Designing a nanobody against a dinitrogenase iron-molybdenum cofactor biosynthesis protein

The target, a dinitrogenase iron-molybdenum cofactor biosynthesis protein from Candidatus Woesearchaeota: MKVVVSAKSNDIKSEVDPRFGRCRYFIIAHIENKVITSIEIIENTAKELEHGAGTKAAEIVAETGAKVLITGRLGPNAIEALSHFGIQAYSATCDINSAIKDFIDEKLKRI

The starting nanobody: QVQLQESGGGLVQPGGSLRLSCAASGTLADIPLLGWYRQAPGKERELVASILLIDVATYAESVEGRFTISRDNVKNTLYLQMNSLKPEDTAMYYCRDLVTKSWGQGTQVTVSS

Here is the predicted structure of the unmutated complex.
């Protein structure tokens, strides 16, 4: 399955960006049988929108095929859009690689 | 492109241990995601362990608790410590750069009494 993380930079060593719609990057981890099989990084083009960044960011995440999002906080429009796409959101306030491990270990709190 | 070379395979009795090494032509520390695959006779290659940076290791269920992936960026080497080996662990083992998808050449592990 694919897991998307909102990221502060294009570096896997960076931290989870608590802002979903306005984060600079999304990191995409592919996980099979609890093993991380690939990592990709994409720019979040929704961050540039004057309005509707959360809804557009949810659409971008859905287009990756991800079923899971790791971020910090979500507004009500982002929550509704993610729910519409069948994407489950989890909260993390740590570095990205630790957040992915904590998700695999079922330690993250659902938003 | 990083070139990868495995070593440390061999013949071992059930319950034994081996440590595989993977040497890289470039700087291993620059590769964020590395993994070990294996291919048993007549089977597809399967990913058995991956490591994100130096501290986030994940394992296939079949090897969890018995295998440990690690990297040493000073020695520029990826490791797979294999303990409590079973006949079903017999395979060709490959290291892989999971970002560029580059393969190593493989090292044979045979577990037989």
């Amino acid at each position: 399955m694919k897991v998307v993380v909102s990221a502060k930079s294009n570096d896997i060593k960076s931290e989870v960006d608590p802002r979903f719609g306005r984060c600079r990057y999304f990191i995409i981890a592919h996980i099979e049988n609890k093993v991380i099989t690939s990592i990709e990084i994409i720019e979040n083009t929704a961050k540039e929108l004057e309005h509707g960044a959360g809804t557009k960011a949810a659409e971008i995440v859905a287009e990756t095929g991800a079923k899971v999002l790791i971020t910090g906080r979500l507004g009500p429009n982002a929550i509704e859009a993610l729910s519409h796409f069948g994407i489950q959101a989890y909260s993390a306030t740590c570095d990205i690689n630790s957040a992915i491990k904590d998700f695999i270990d079922e330690k993250l709190k659902r938003i | 492109q990083v070139q990868l070379q495995e070593s440390g395979g061999g013949l071992v009795q059930p319950g034994g241990s081996l440590r595989l090494s993977c040497a890289a032509s470039g700087t291993l520390a620059d590769i964020p995601l590395l993994g070990w695959y294996r291919q048993a006779p007549g089977k597809e290659r399967e990913l058995v362990a991956s490591i994100l940076l130096i501290d986030v290791a994940t394992y296939a269920e079949s090897v969890e608790g018995r295998f440990t992936i690690s990297r040493d960026n000073v020695k520029n080497t990826l490791y797979l410590q294999m303990n409590s080996l079973k006949p079903e662990d017999t395979a060709m083992y490959y290291c892989r750069d999971l970002v560029t998808k580059s393969w190593g050449q493989g090292t044979q592990v045979t577990v037989s009494s």

The nanobody covers target strand residues V35 to S38, loop residues I12 and K13, and helix residues N97 and K101, mostly through CDR2. Numbering is sequential along each chain, and substitutions are always in the binder. All structures and binding effects here are computed predictions rather than measurements. Each variant is built on and compared with the running best, initially the starting nanobody.

1. What do L33I, S50V and L98I do? Binder L33 in CDR1 rests on target I36 and S38, S50 in CDR2 hydrogen-bonds to the target I36 backbone, and L98 in CDR3 grazes target I36 to S38. The variant ranks lower and cannot be placed reliably on the target. Valine lacks serine's hydroxyl, which may contribute.

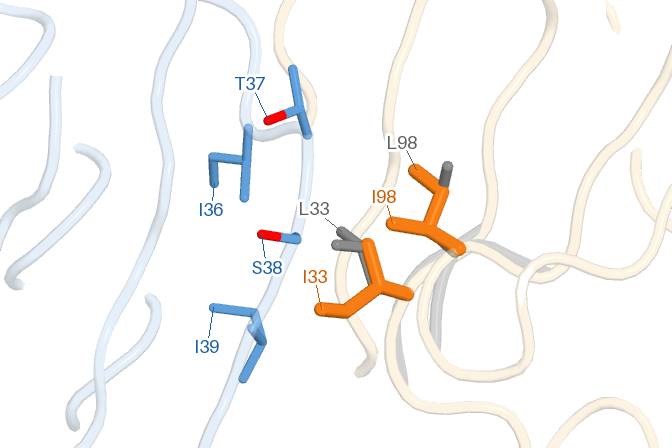
L33I and L98I are overlaid on the earlier pose near target I36 to I39, with old side chains gray, new ones orange and target residues blue. These views use one predicted model apiece and draw its polar contacts as dashes; a bond that most other predictions lack is treated as absent in the text.

2. How does S50T fare with L98G? The old serine bonds to the target strand, which the old leucine only brushes. The pair is a predicted loss, with an uncertain binding position. Threonine keeps a hydroxyl and L98 contributes little contact, so the cause is unclear.

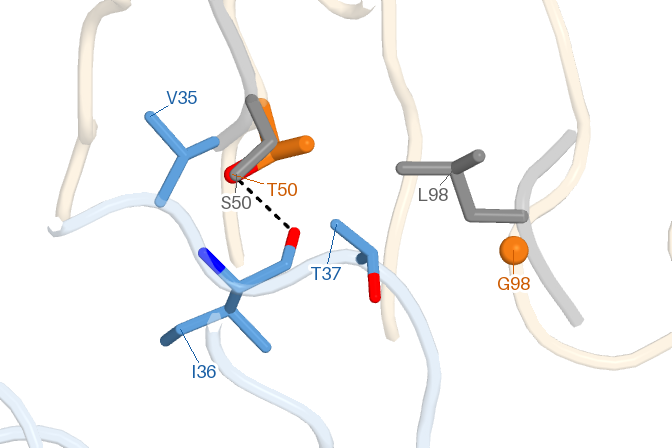
S50T and L98G appear beside target V35, I36 and T37.

3. What follows from D55S and A57K in CDR2? Binder D55 has no stable partner, while the A57 backbone hydrogen-bonds to target K101. This variant ranks worse and lacks a dependable placement. A new lysine near the target's lysine might cause repulsion.

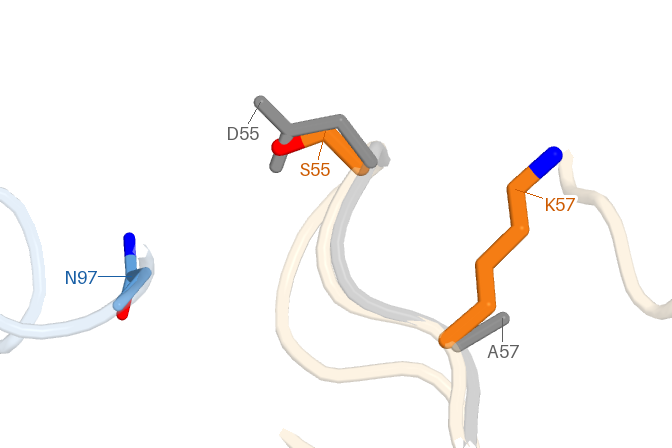
A57K and D55S are shown with target N97.

4. What happens with L52M and L98Q? Binder L52 in CDR2 nestles among target I12, I36 and N97, while L98 skims the strand. The combination is predicted to be harmful, and its contacts are unresolved. Branched leucine may fit this junction of loop, strand and helix better than flexible methionine.

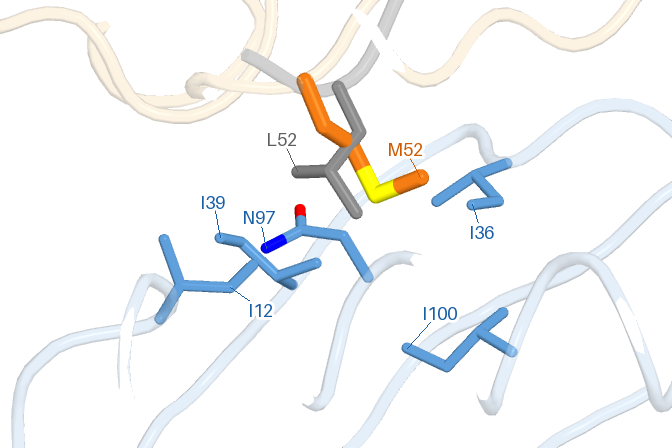
L52M is drawn among target I12, I36, I39, N97 and I100.

5. How do T58S, L98I and K101R compare? Binder T58 in CDR2 touches target I36 and hydrogen-bonds to its backbone; L98 and the binder's own K101, in CDR3, only brush the strand. The result ranks lower, with no trustworthy arrangement. Losing threonine's methyl group may remove useful nonpolar contact.

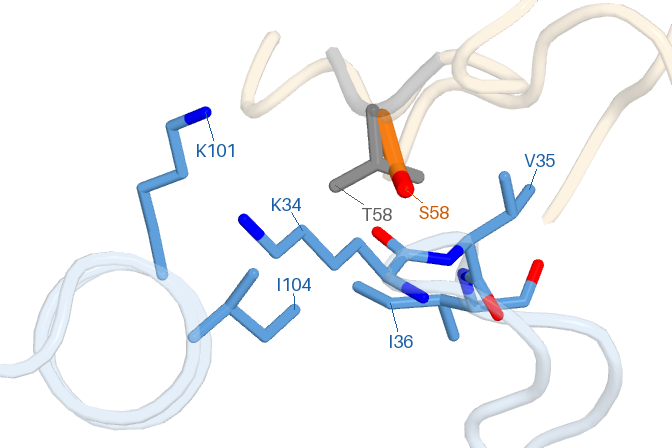
T58S is overlaid on the earlier pose near target V35, I36, K101 and I104.

6. What about L33H, S50W and L53Y? Binder L33 and S50 meet the strand, and L53 in CDR2 lies against target I12 and K13. This is a predicted loss, and the binding geometry is uncertain. Tryptophan may crowd the strand, and the more polar rings may suit the target's isoleucines less well than leucine does.

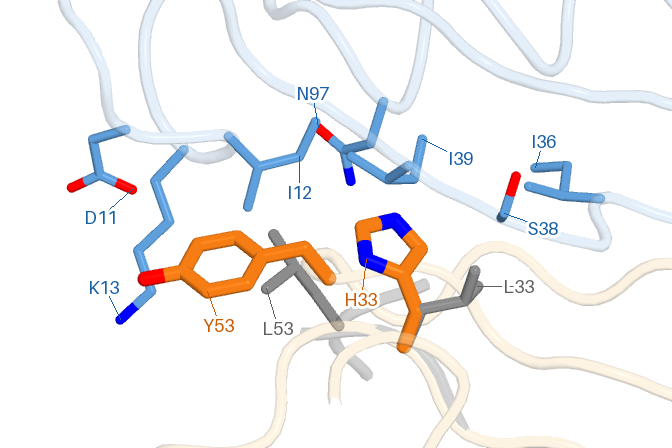
L33H and L53Y are overlaid on the earlier pose near target I12, K13, I36 and S38.

7. Where do L34V, L53F and A57T lead? Binder L34 in CDR1 makes no lasting contact, L53 meets the target loop, and A57 bonds to target K101. The variant ranks worse, without a reliable placement. A rigid ring might fit poorly at position 53, though either other substitution could be responsible.

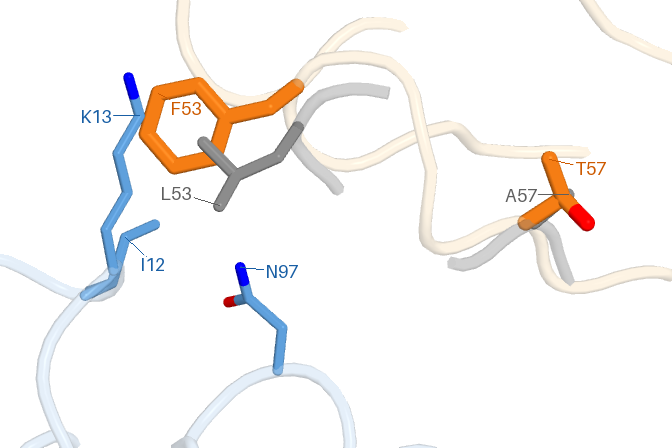
L53F and A57T appear with target I12, K13 and N97.

8. What is the effect of L33M, V56E and Y59E? Binder L33 rests on the strand; in CDR2, V56 contacts target N97 and K101, and Y59 grazes target N33 to V35. The set is predicted to be harmful and leaves the interface undefined. Despite nearby target lysines, partly burying glutamates may cost more than charge pairing returns.

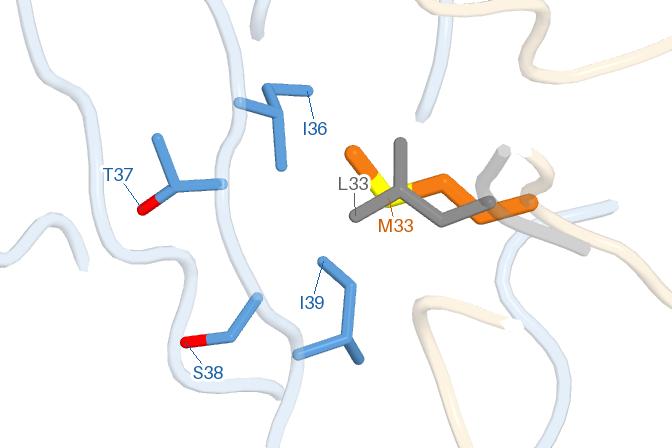
L33M is shown beside target I36 to I39.

9. Do Y59F and L98E change the ranking? Both old residues make only glancing contact, along target N33 to S38. The pair ranks lower and has no dependable binding position. Such faint contacts do not explain the result.

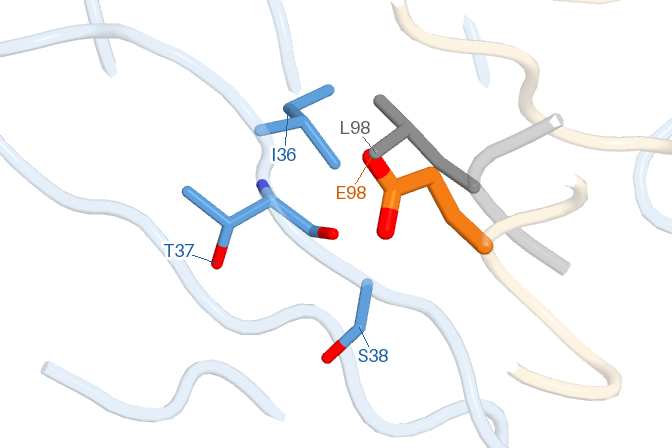
L98E is drawn with target I36, T37 and S38.

10. What does S50H do alone? The serine hydrogen-bonds to the backbone of target I36. Its replacement is a predicted loss, with no reliable placement. A histidine ring is probably too bulky to reproduce that close approach to the strand.

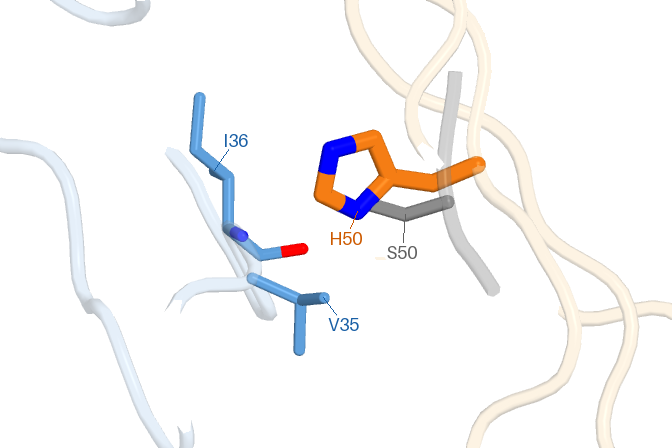
S50H appears beside target V35 and I36.

11. How do T58F, Y59L and L98G fare? Binder T58 touches and hydrogen-bonds to target I36, while Y59 and L98 sit at the fringe. The variant ranks higher and becomes the running best. F58 gives up the hydrogen bond but contacts target V35, I36, K101 and I104, plausibly filling a nonpolar patch between strand and helix. G98 forms a backbone-to-backbone hydrogen bond with target I39, and L59 merely brushes target V35. Elsewhere, binder L33, S50 and I54 gain packing against target T37, I36 and N97 respectively, while framework L47 loses target T37. No substitution earns the credit alone, and L98G also occurs in the lower-ranked variant 2.

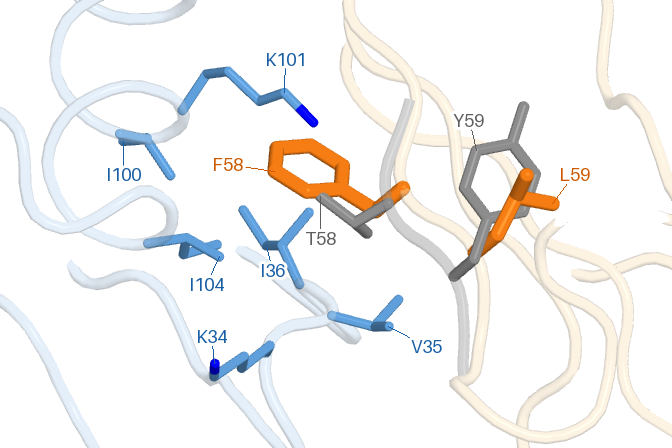
T58F and Y59L are shown with target K34, V35, I36, I100, K101 and I104.

12. Does I54L matter? In the running best, this CDR2 isoleucine leans on target N97. The substitution is a predicted gain and is carried forward. L54 contacts target K13 instead, so leucine's different branching may fit better along the lysine's hydrocarbon stem.

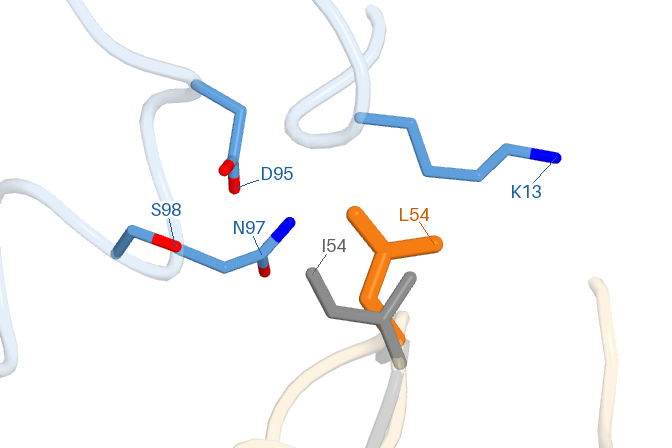
I54L is drawn among target K13, D95, N97 and S98.

13. What comes of L33V, S50A and L54I? Binder L33 now spans target I36 to I39, S50 bonds to target I36, and L54 meets target K13. The variant ranks worse and sits differently on the target. V33 contacts target I41, A50 has no stable partner, and I54 grazes target D11. Shortening residue 33 and removing the hydroxyl may loosen the hold on the strand, while L54I reverses the previous step.

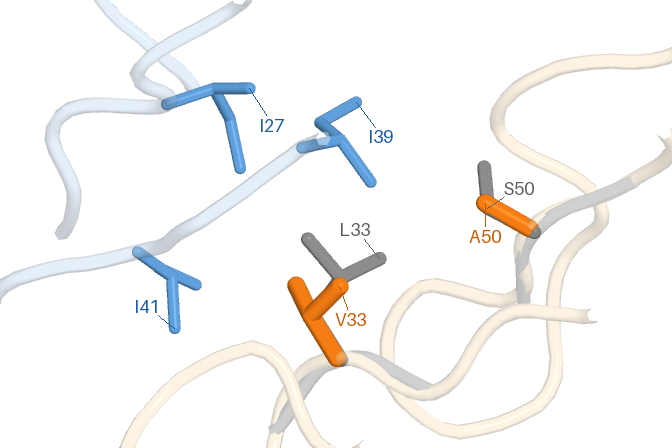
L33V and S50A appear near target I27, I39 and I41, with the old binder overlaid on the new pose.

14. What happens with S50T and K101G? Binder S50 touches and hydrogen-bonds to target I36, and binder K101 now forms a salt bridge with target E40. The pair is predicted to be helpful and joins the running best. T50 keeps the hydrogen bond and contacts target V35, perhaps through its extra methyl group. G101 has no steady contact, so the salt bridge appears dispensable. Since S50T also occurs in variant 2, its value may depend on the surrounding residues.

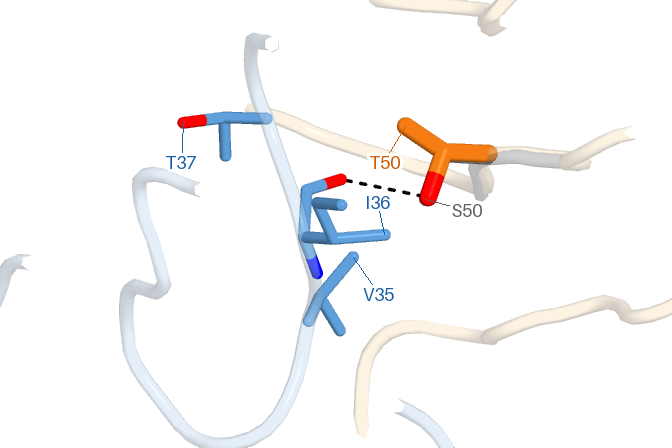
S50T is shown beside target V35, I36 and T37.

15. How does L33V fare with L54R? Binder L33 covers target I36 to I39, and L54 lies against target K13 and D95. The variant ranks far lower and cannot be placed reliably. Valine may be too short to cover the strand, and arginine may be repelled by target K13 despite the nearby aspartate.

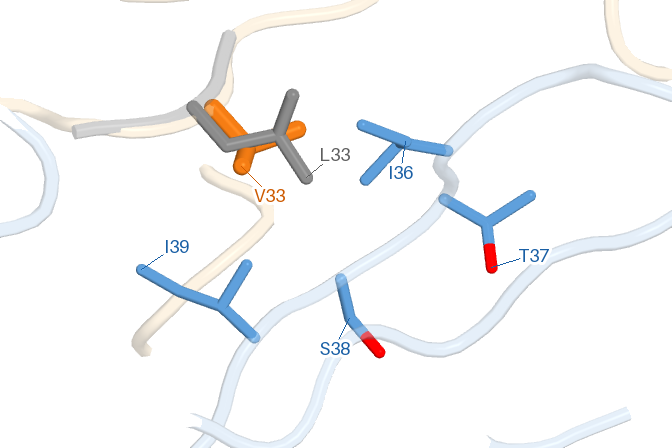
L33V is drawn with target I36 to I39.

16. What do T50S, L53F and F58S do? Binder T50 holds the strand, L53 contacts target I12 and K13 while its backbone bonds to target N97, and F58 bridges strand and helix. The result is a large predicted loss, with unresolved contacts. Serine at 58 probably leaves the nonpolar patch uncovered, though the other substitutions may contribute.

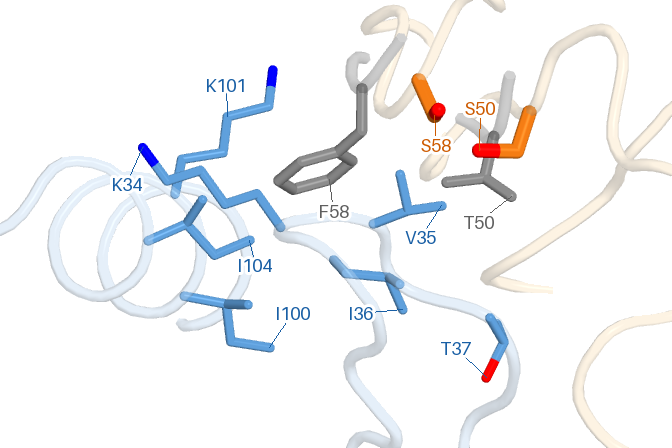
F58S and T50S appear with target V35, I36, T37, K101 and I104.

The overall best is variant 14, carrying S50T, I54L, T58F, Y59L, L98G and K101G. It ranks far better than the start, and its interface is predicted with confidence.

Its sequence: QVQLQESGGGLVQPGGSLRLSCAASGTLADIPLLGWYRQAPGKERELVATILLLDVAFLAESVEGRFTISRDNVKNTLYLQMNSLKPEDTAMYYCRDGVTGSWGQGTQVTVSS

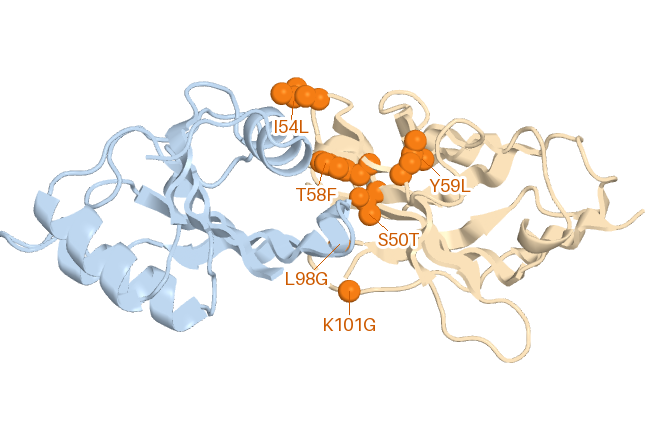
The whole final complex shows the target in pale blue, the binder in pale orange and side chains that differ from the start as orange spheres.

The predictions favor a binder that combines nonpolar packing with hydrogen bonds to the target strand's backbone. Binder T50, R96 and G98 bond to target I36, T37 and I39 respectively, while L33 lies along the strand. Position 50 appears to need a small hydroxyl-bearing side chain, and glycine suits 98 in this setting.

Beyond the strand, the favored design has phenylalanine at 58 reaching the helix, and leucines at 52, 53 and 54 covering the target loop at I12 and K13. Binder V56 and the A57 backbone hold target K101.

The predictions argue against bulk at 50, most directly histidine. More tentatively, because these substitutions come in groups, they disfavor replacing leucine at 33 or 52, aromatic rings at 53, serine at 58, and new charges at 54, 56, 57, 59 or 98.